The target is a bacterial YlxP-like protein: MKNNTCIIGSLVFEIEIPDAFSLKEKRRVLNSLKTKIKNKFNVSISEIGEKDIWNRSVLAVVTVSDSRNFVDEILQKVVNFFENFAYINILSIREEIL

The starting binder is a 120-residue nanobody: EVQLVESGGGLVQPGGSLRLSCTTSTSILSIVLVGWYRQAPGKQRELVASITGGGKIGYADSMKGRFTISRDNARNTVFLEMNNLTTEDTAVYYCNAIKRLPSGGLGNYWGQGTQVTVSS

Predicted starting complex, target first:
């Protein structure tokens, strides 16, 4: 049986959305972020916490590849994207690679 | 490896102020995120404030207006100014850094902490 390399990388972001004053405004910001991330990178993204808080969110981003270097590169590009996305502030980042 | 050294903790009266410092062994501009956390006795460690390498700042909701994070890039130092302190602010305050590794991925580094005690 051949060994198949499977590298799974994940990021969990805690973020602030300082100009959101309703869940509707928050969802508008998050949908824009999610759409742009999915269009630029081969990743899955989901809100996994603080769903009922207007100005907060916990977002998970996951990617998979047969290449550790490709996973690392994608995750670093995702971090850069979050750093430069205008409507959010990053509070914390956690990375895991499996 | 990034080494983090916190300082500036101590004993202070209620209503007082302290400024904590976190000095990093590498350039703050090369660090993705520097965060201040605190842990009171019997409680979980909690985020206070954070600042990205690009200077973007976030605060935990409960900390807005009383605490200010800032940095001095030339001295590789991140500060936490704490004002109008109460006994509920008594905790060990930790500095955390997230840094891109040359080998790929992110490194996660913690200082040993500095004690802040607010007591009359």
């Amino acid at each position: 049986m051949k060994n198949n390399t499977c590298i799974i990388g994940s990021l969990v972001f805690e973020i602030e959305i300082p100009d959101a004053f309703s869940l509707k405004e928050k969802r508008r910001v998050l949908n824009s972020l999610k759409t742009k991330i999915k269009n630029k990178f081969n990743v899955s993204i989901s809100e996994i916490g603080e769903k009922d808080i207007w100005n907060r969110s916990v977002l998970a981003v996951v990617t998979v590849s047969d290449s550790r270097n490709f996973v690392d590169e994608i995750l670093q590009k995702v971090v850069n994207f979050f750093e430069n996305f205008a409507y959010i502030n990053i509070l914390s980042i956690r990375e895991e690679i499996l | 490896e990034v080494q983090l050294v916190e300082s500036g903790g101590g004993l202070v009266q209620p209503g007082g102020s302290l400024r904590l410092s976190c000095t990093t062994s590498t350039s703050i501009l090369s660090i993705v995120l520097v965060g201040w956390y605190r842990q009171a006795p019997g409680k979980q460690r909690e985020l206070v404030a954070s600042i990205t390498g690009g200077g973007k700042i976030g605060y935990a909701d409960s900390m807005k207006g009383r605490f200010t994070i800032s940095r001095d890039n030339a001295r590789n130092t991140v500060f936490l100014e704490m004002n109008n302190l109460t006994t509920e602010d008594t905790a060990v305050y930790y500095c955390n850094a997230i840094k891109r590794l040359p080998s790929g991925g992110l490194g996660n580094y913690w200082g040993q902490g500095t004690q802040v005690t607010v007591s009359s």

The site spans the target's helix around Asp72 to Glu83 and its strand from Asn89 to Glu95. At the start, nanobody Leu33, Leu47, Ser50 and Leu106 lie along the strand, while Arg100 in CDR3 reaches the helix. To one side, framework Asp61 and Lys64 form salt bridges with target Arg56 and Glu16.

Numbering is sequential along each chain, with no antibody scheme applied. All structures and binding changes here are computed predictions, not observations.

## Round 1: Position 33

Our calculations indicate that mutating leucine 33 to glycine strongly disfavors complex formation. Leu33, in CDR1, rests against target Ile90, Ser92 and Ile93. Glycine has no side chain to cover this largely hydrophobic patch, which probably explains why no reliable pose emerges.

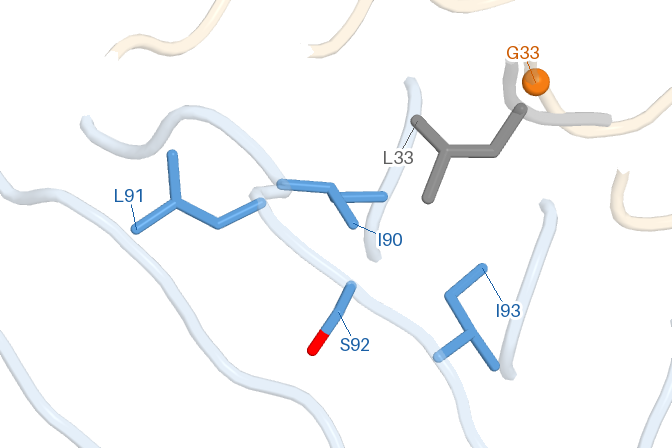
Leucine 33 to glycine, overlaid on the earlier pose, with the old side chain gray, the new residue orange and target Ile90 to Ile93 blue. Only one of the repeated predictions is pictured each time, with dashes for its possible hydrogen bonds; the text follows the consensus of the predictions, so the two can differ.

## Round 2: Positions 33 and 52

After mutating leucine 33 to alanine and threonine 52 to arginine, we expect far weaker binding. The nanobody again cannot be placed with confidence. Alanine is probably too short to replace leucine on the strand, and arginine may crowd CDR2 where threonine only grazes target Glu83. Either could be responsible.

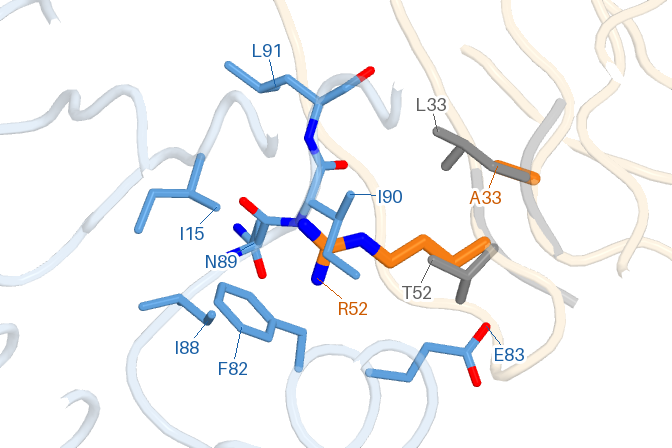
Leucine 33 to alanine and threonine 52 to arginine, overlaid on the earlier pose near target Glu83 and Ile90.

## Round 3: Position 59

With tyrosine 59 mutated to asparagine, predicted binding is about the same. Tyr59, in CDR2, hydrogen-bonds to target Arg56 through its backbone, whereas asparagine only brushes target Glu16, Arg56 and Leu91. The ring apparently contributes little, and the starting design remains the current lead.

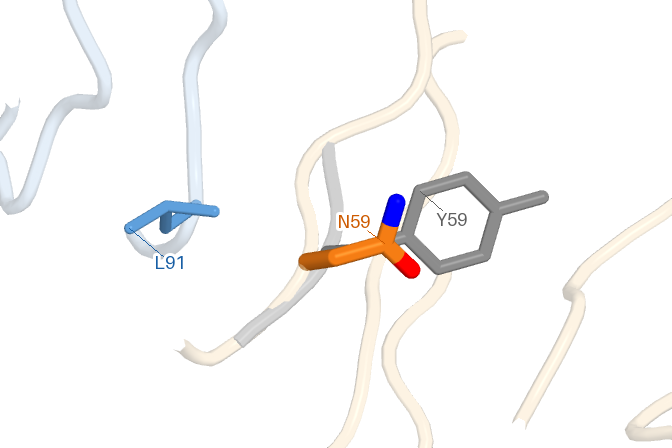
Tyrosine 59 to asparagine, beside target Leu91.

## Round 4: Positions 52, 57 and 103

Mutating threonine 52 to serine, isoleucine 57 to leucine and serine 103 to aspartate is roughly neutral in our calculations. In the nanobody, Ser52 has no lasting contact, Leu57 keeps the backbone bond to target Asn89, and residue 103 still skims target Asp72. CDR3 gains two backbone hydrogen bonds to target Gln76, but with no net benefit the mutations are dropped.

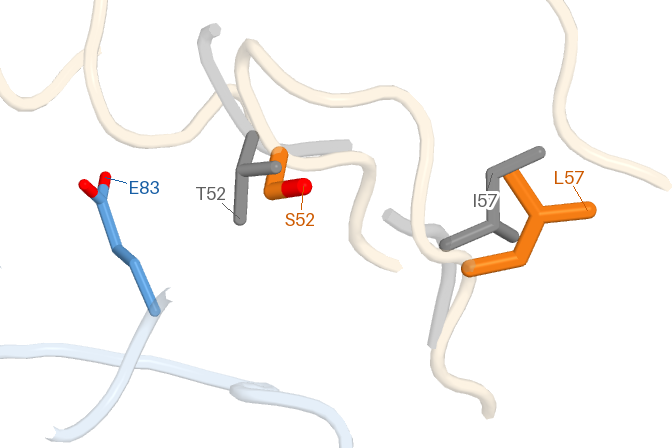
Isoleucine 57 to leucine and threonine 52 to serine, with target Glu83.

## Round 5: Positions 33 and 106

Following mutation of leucine 33 to isoleucine and leucine 106 to valine, the nanobody is predicted to bind more tightly. Its Ile33 holds target Ser92 and Ile93 but releases Ile90. Val106, in CDR3, gives up a backbone bond to target Glu95 and lies along Glu95, Glu96 and Ile97.

The pose shifts as well. Nanobody Val32 meets target Ile93, and nanobody Thr52 now packs against and hydrogen-bonds to target Glu83, while hydrogen bonds to target Asn55 and Asn89 are lost. The two beta-branched replacements may seat the loops better, though neither can be credited alone. This becomes the current lead.

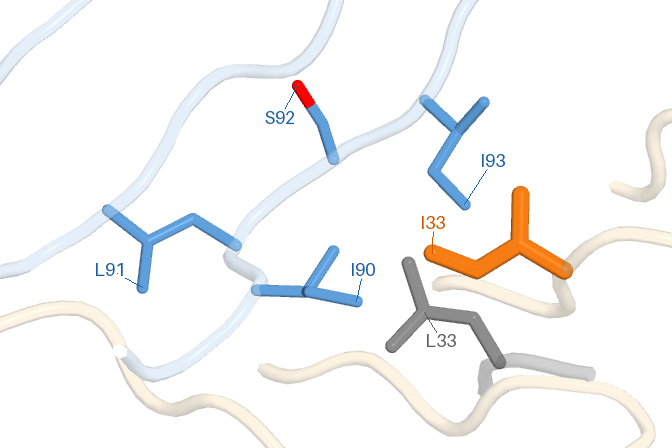
Leucine 33 to isoleucine, against target Ile90 to Ile93.

## Round 6: Position 101

With leucine 101 mutated to aspartate, modelled binding improves. Both versions of this CDR3 residue make a backbone hydrogen bond to target Arg68, so the contacts do not explain the gain. A negative charge near that arginine may help. Asp101 is carried forward.

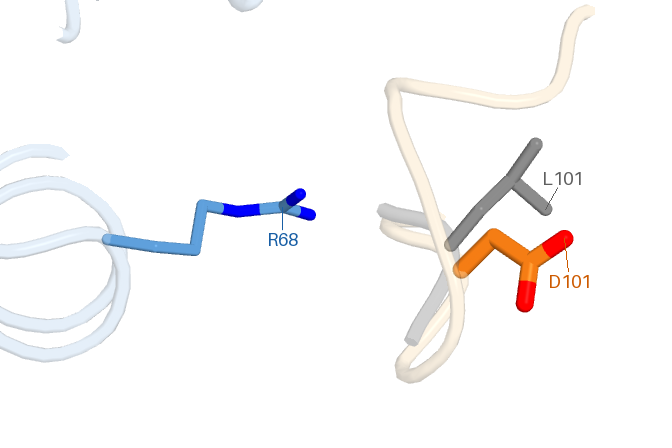
Leucine 101 to aspartate, beside target Arg68.

## Round 7: Positions 32 and 106

The calculations indicate that valine 32 to serine, together with valine 106 to tryptophan, strongly disfavors the complex. In CDR1, serine retains only glancing contacts where valine presses on target Ile93. The tryptophan reaches target Leu75, Gln76 and Val79, but nanobody Arg100 loses its hydrogen bond to target Gln76 and its packing against Glu95. The cost could lie in either loop, and neither mutation is kept.

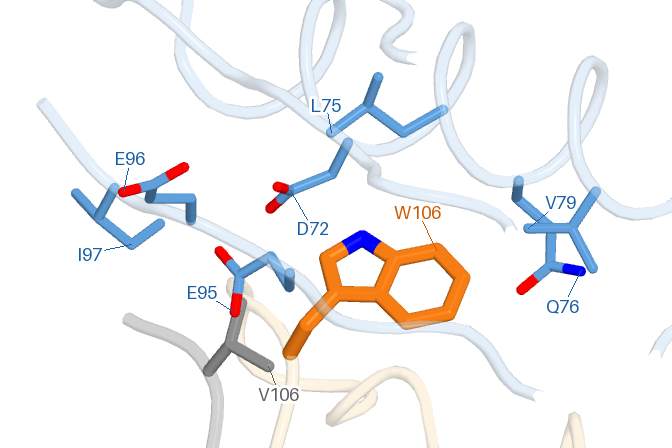
Valine 106 to tryptophan, among target Leu75, Gln76, Val79 and Glu95.

## Round 8: Position 52

After mutation of threonine 52 to valine, binding is expected to be far weaker. Nanobody Thr52 sits against target Glu83 and Ile90 and hydrogen-bonds to the glutamate. Valine has nearly the same shape yet gives no dependable pose, which points to the missing hydroxyl.

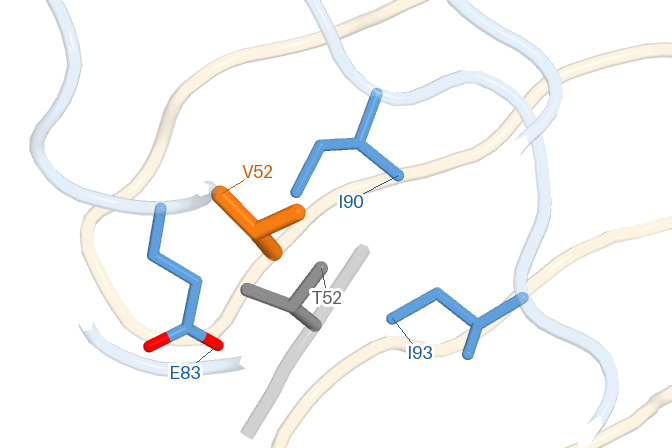
Threonine 52 to valine, with target Glu83, Ile90 and Ile93.

## Round 9: Position 53

With glycine 53 mutated to asparagine, predicted binding is much worse. Either residue makes only marginal contact with target Glu83. The losses appear away from this CDR2 position, in hydrogen bonds from CDR3 to target Gln76 and Arg68. That suggests a change in seating, though the local contacts offer no cause.

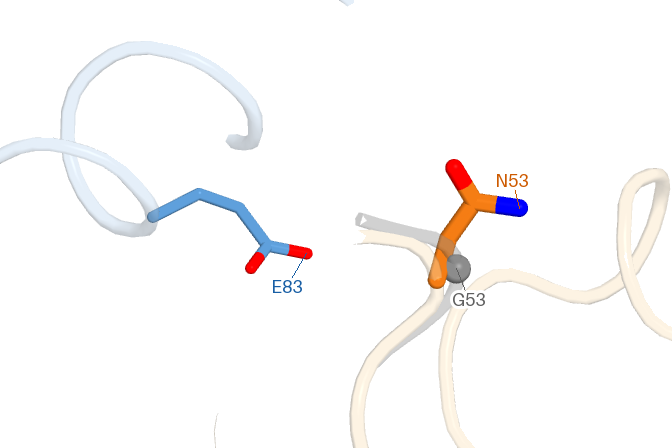
Glycine 53 to asparagine, beside target Glu83.

## Round 10: Positions 52 and 57

By our calculations, mutating threonine 52 to valine and isoleucine 57 to threonine disfavors complex formation. Nanobody Val52 still leans on target Glu83 and Ile90 but cannot make threonine's hydrogen bond, and nanobody residue 57 stays peripheral. A new backbone bond from CDR2 Gly55 to target Glu83 does not appear to compensate. The round 6 design remains the current lead.

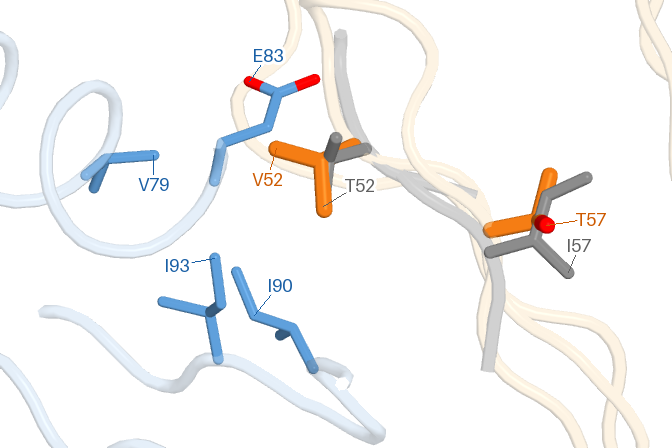
Threonine 52 to valine and isoleucine 57 to threonine, near target Glu83 and Ile90.

## Round 11: Positions 32, 96 and 100

Following mutation of valine 32 to alanine, asparagine 96 to aspartate and arginine 100 to lysine, we predict much looser binding. In the current lead, Val32 covers target Ile93, Asn96 hydrogen-bonds to target Arg94, and Arg100 lies along the helix with a salt bridge to target Glu95. The variant has no trustworthy pose, so we cannot tell whether reduced packing or altered polar chemistry matters more.

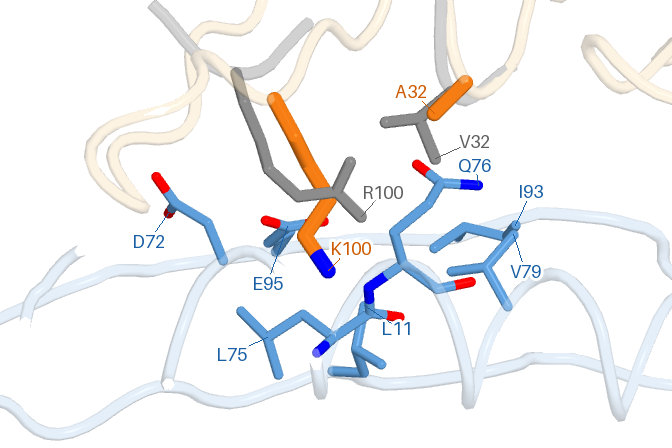
Arginine 100 to lysine and valine 32 to alanine, overlaid on the earlier pose near target Gln76, Ile93 and Glu95.

## Round 12: Positions 53, 98 and 106

With glycine 53 mutated to asparagine, isoleucine 98 to valine and valine 106 to tryptophan, the nanobody is predicted to bind better. Its Trp106 spans helix and sheet, contacting target Leu11, Asp72, Leu75, Gln76, Val79 and Glu95. It also hydrogen-bonds to Asp72 and, through its backbone, to Glu95. Nanobody Val98 gives up the packing against target Arg94, nanobody Asn53 stays marginal, and nanobody Arg100 moves toward target Glu73.

Both the asparagine and the tryptophan appear in earlier variants that fare badly, so context matters. Perhaps the smaller residue 98 lets CDR3 settle around the indole, or retaining nanobody Val32 helps, but no variant isolates either idea. All three mutations enter the current lead.

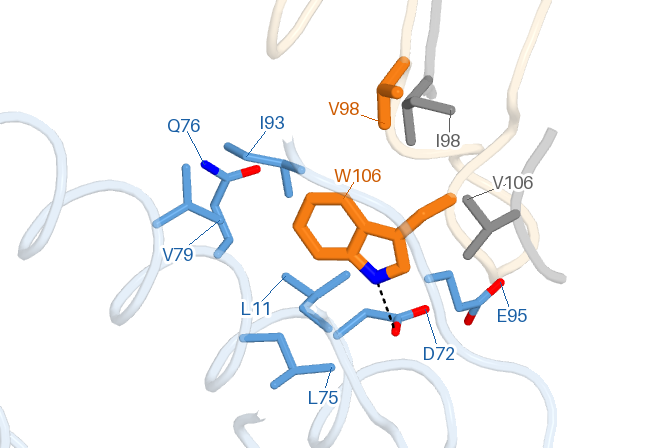
Valine 106 to tryptophan and isoleucine 98 to valine, with target Leu11, Asp72, Leu75, Val79 and Ile93.

## Round 13: Positions 54, 105 and 106

Our calculations indicate that glycine 54 to lysine, glycine 105 to lysine and tryptophan 106 to arginine together strongly disfavor binding. Nanobody Arg106 retains only target Glu95 as a partner, and nanobody Lys105 loses glycine's backbone bond to target Asp72. In CDR2, Lys54 keeps its backbone bond to target Glu83. Removing the indole from its hydrophobic surroundings is a likely cost, though not a separable one.

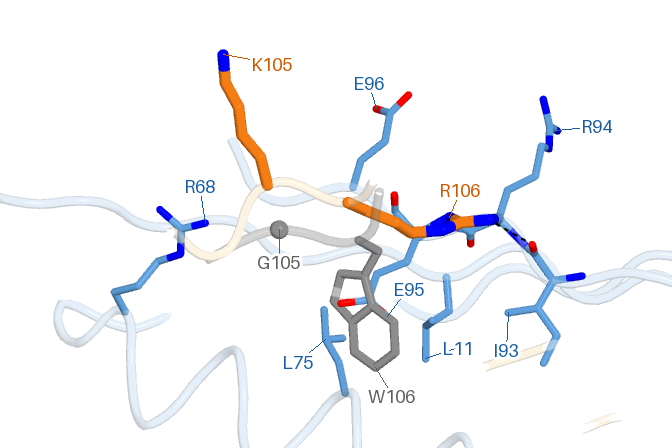
Tryptophan 106 to arginine and glycine 105 to lysine, near target Arg68, Leu75 and Glu95.

## Round 14: Positions 54 and 100

After mutating glycine 54 to lysine and arginine 100 to threonine, we expect far weaker binding. The lysine adds packing against target Glu83 and a hydrogen bond to Asn84. The threonine, however, touches target Gln76 in place of Asp72 and Glu73, and nanobody Gly105 and Trp106 both lose their bonds to Asp72. The long, positive arginine may steady CDR3 on this acidic part of the helix, although the lysine could also be at fault.

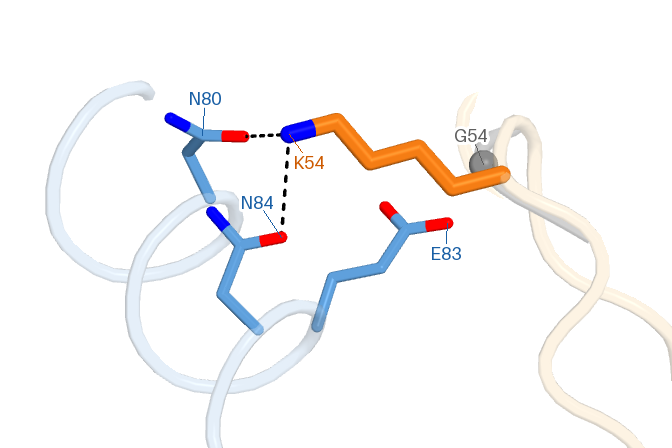
Glycine 54 to lysine, with target Asn80, Glu83 and Asn84.

## Round 15: Position 98

With valine 98 mutated to glutamate, modelled binding is far worse. This CDR3 valine only grazes target Ile93, yet the variant finds no convincing pose. Lost contact hardly explains that. More likely, a charge is poorly tolerated beside the hydrophobic patch or disturbs the loop.

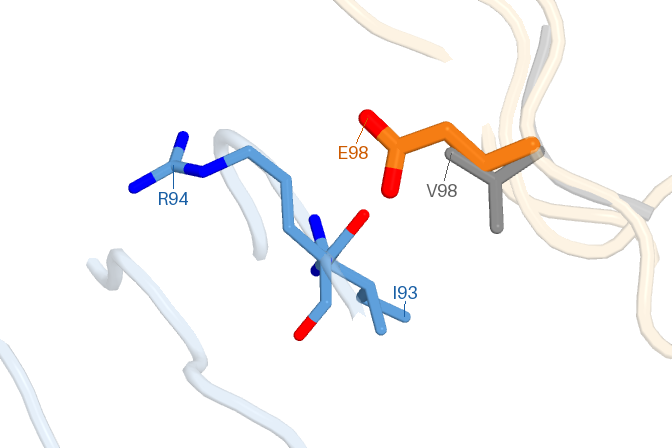
Valine 98 to glutamate, overlaid on the earlier pose beside target Ile93 and Arg94.

## Round 16: Positions 50, 55 and 57

Mutating serine 50 to tyrosine, glycine 55 to arginine and isoleucine 57 to alanine strongly disfavors the complex in our calculations, leaving no reliable pose. Of these CDR2 residues, Ser50 hydrogen-bonds to the backbone of target Ile90 and Leu91, while the other two scarcely reach the target. Tyrosine may be too bulky so close to the strand, but it is not tested alone.

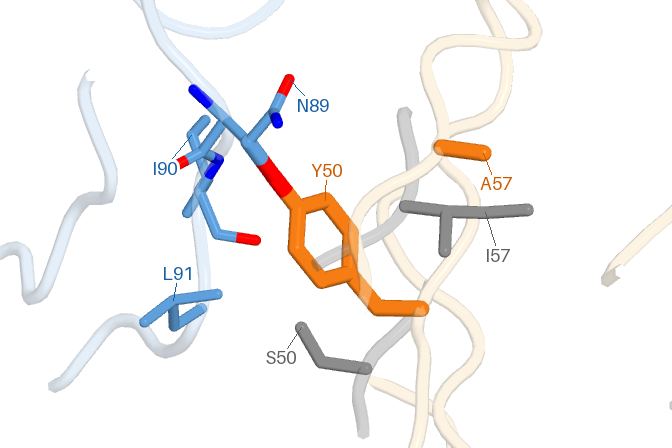
Serine 50 to tyrosine and isoleucine 57 to alanine, overlaid on the earlier pose beside target Asn89 to Leu91.

## The final design and what the target wants

The best design comes from round 12 and is predicted to bind far better than the start. It carries Ile33, Asn53, Val98, Asp101 and Trp106: EVQLVESGGGLVQPGGSLRLSCTTSTSILSIVIVGWYRQAPGKQRELVASITNGGKIGYADSMKGRFTISRDNARNTVFLEMNNLTTEDTAVYYCNAVKRDPSGGWGNYWGQGTQVTVSS

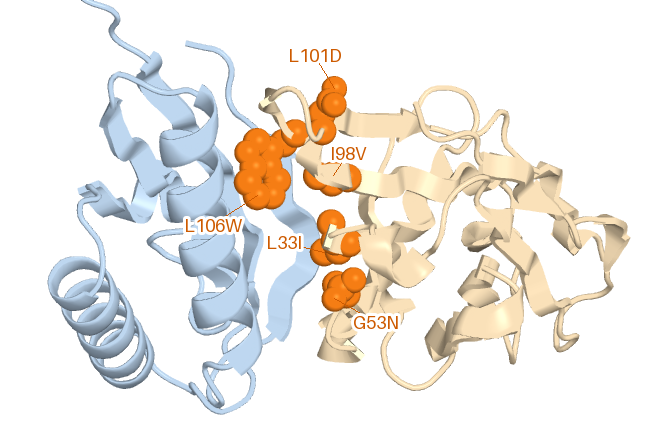
The final complex, with the target pale blue, the nanobody pale orange and side chains that differ from the start as orange spheres.

Along the target's strand, the predictions favor aliphatic bulk at nanobody position 33, with Leu47 and a small, hydrogen-bonding Ser50 alongside. Around target Glu83 they favor threonine at nanobody position 52, supported by hydrogen bonds from Gly54 and Lys56. Framework Asp61 and Lys64 retain their salt bridges.

In CDR3, they favor tryptophan at 106 between helix and sheet, at least in company with Val32, Asn53 and Val98. Arg100 and Gly105 suit the region around target Asp72, and Asp101 suits target Arg68.

They argue against shrinking nanobody residue 33, removing the hydroxyl at 52 or placing an acid at 98. Less certainly, because the mutations come in groups, they also disfavor bulk at 50, smaller residues at 32, lysine at 54 and replacing Arg100 or Trp106.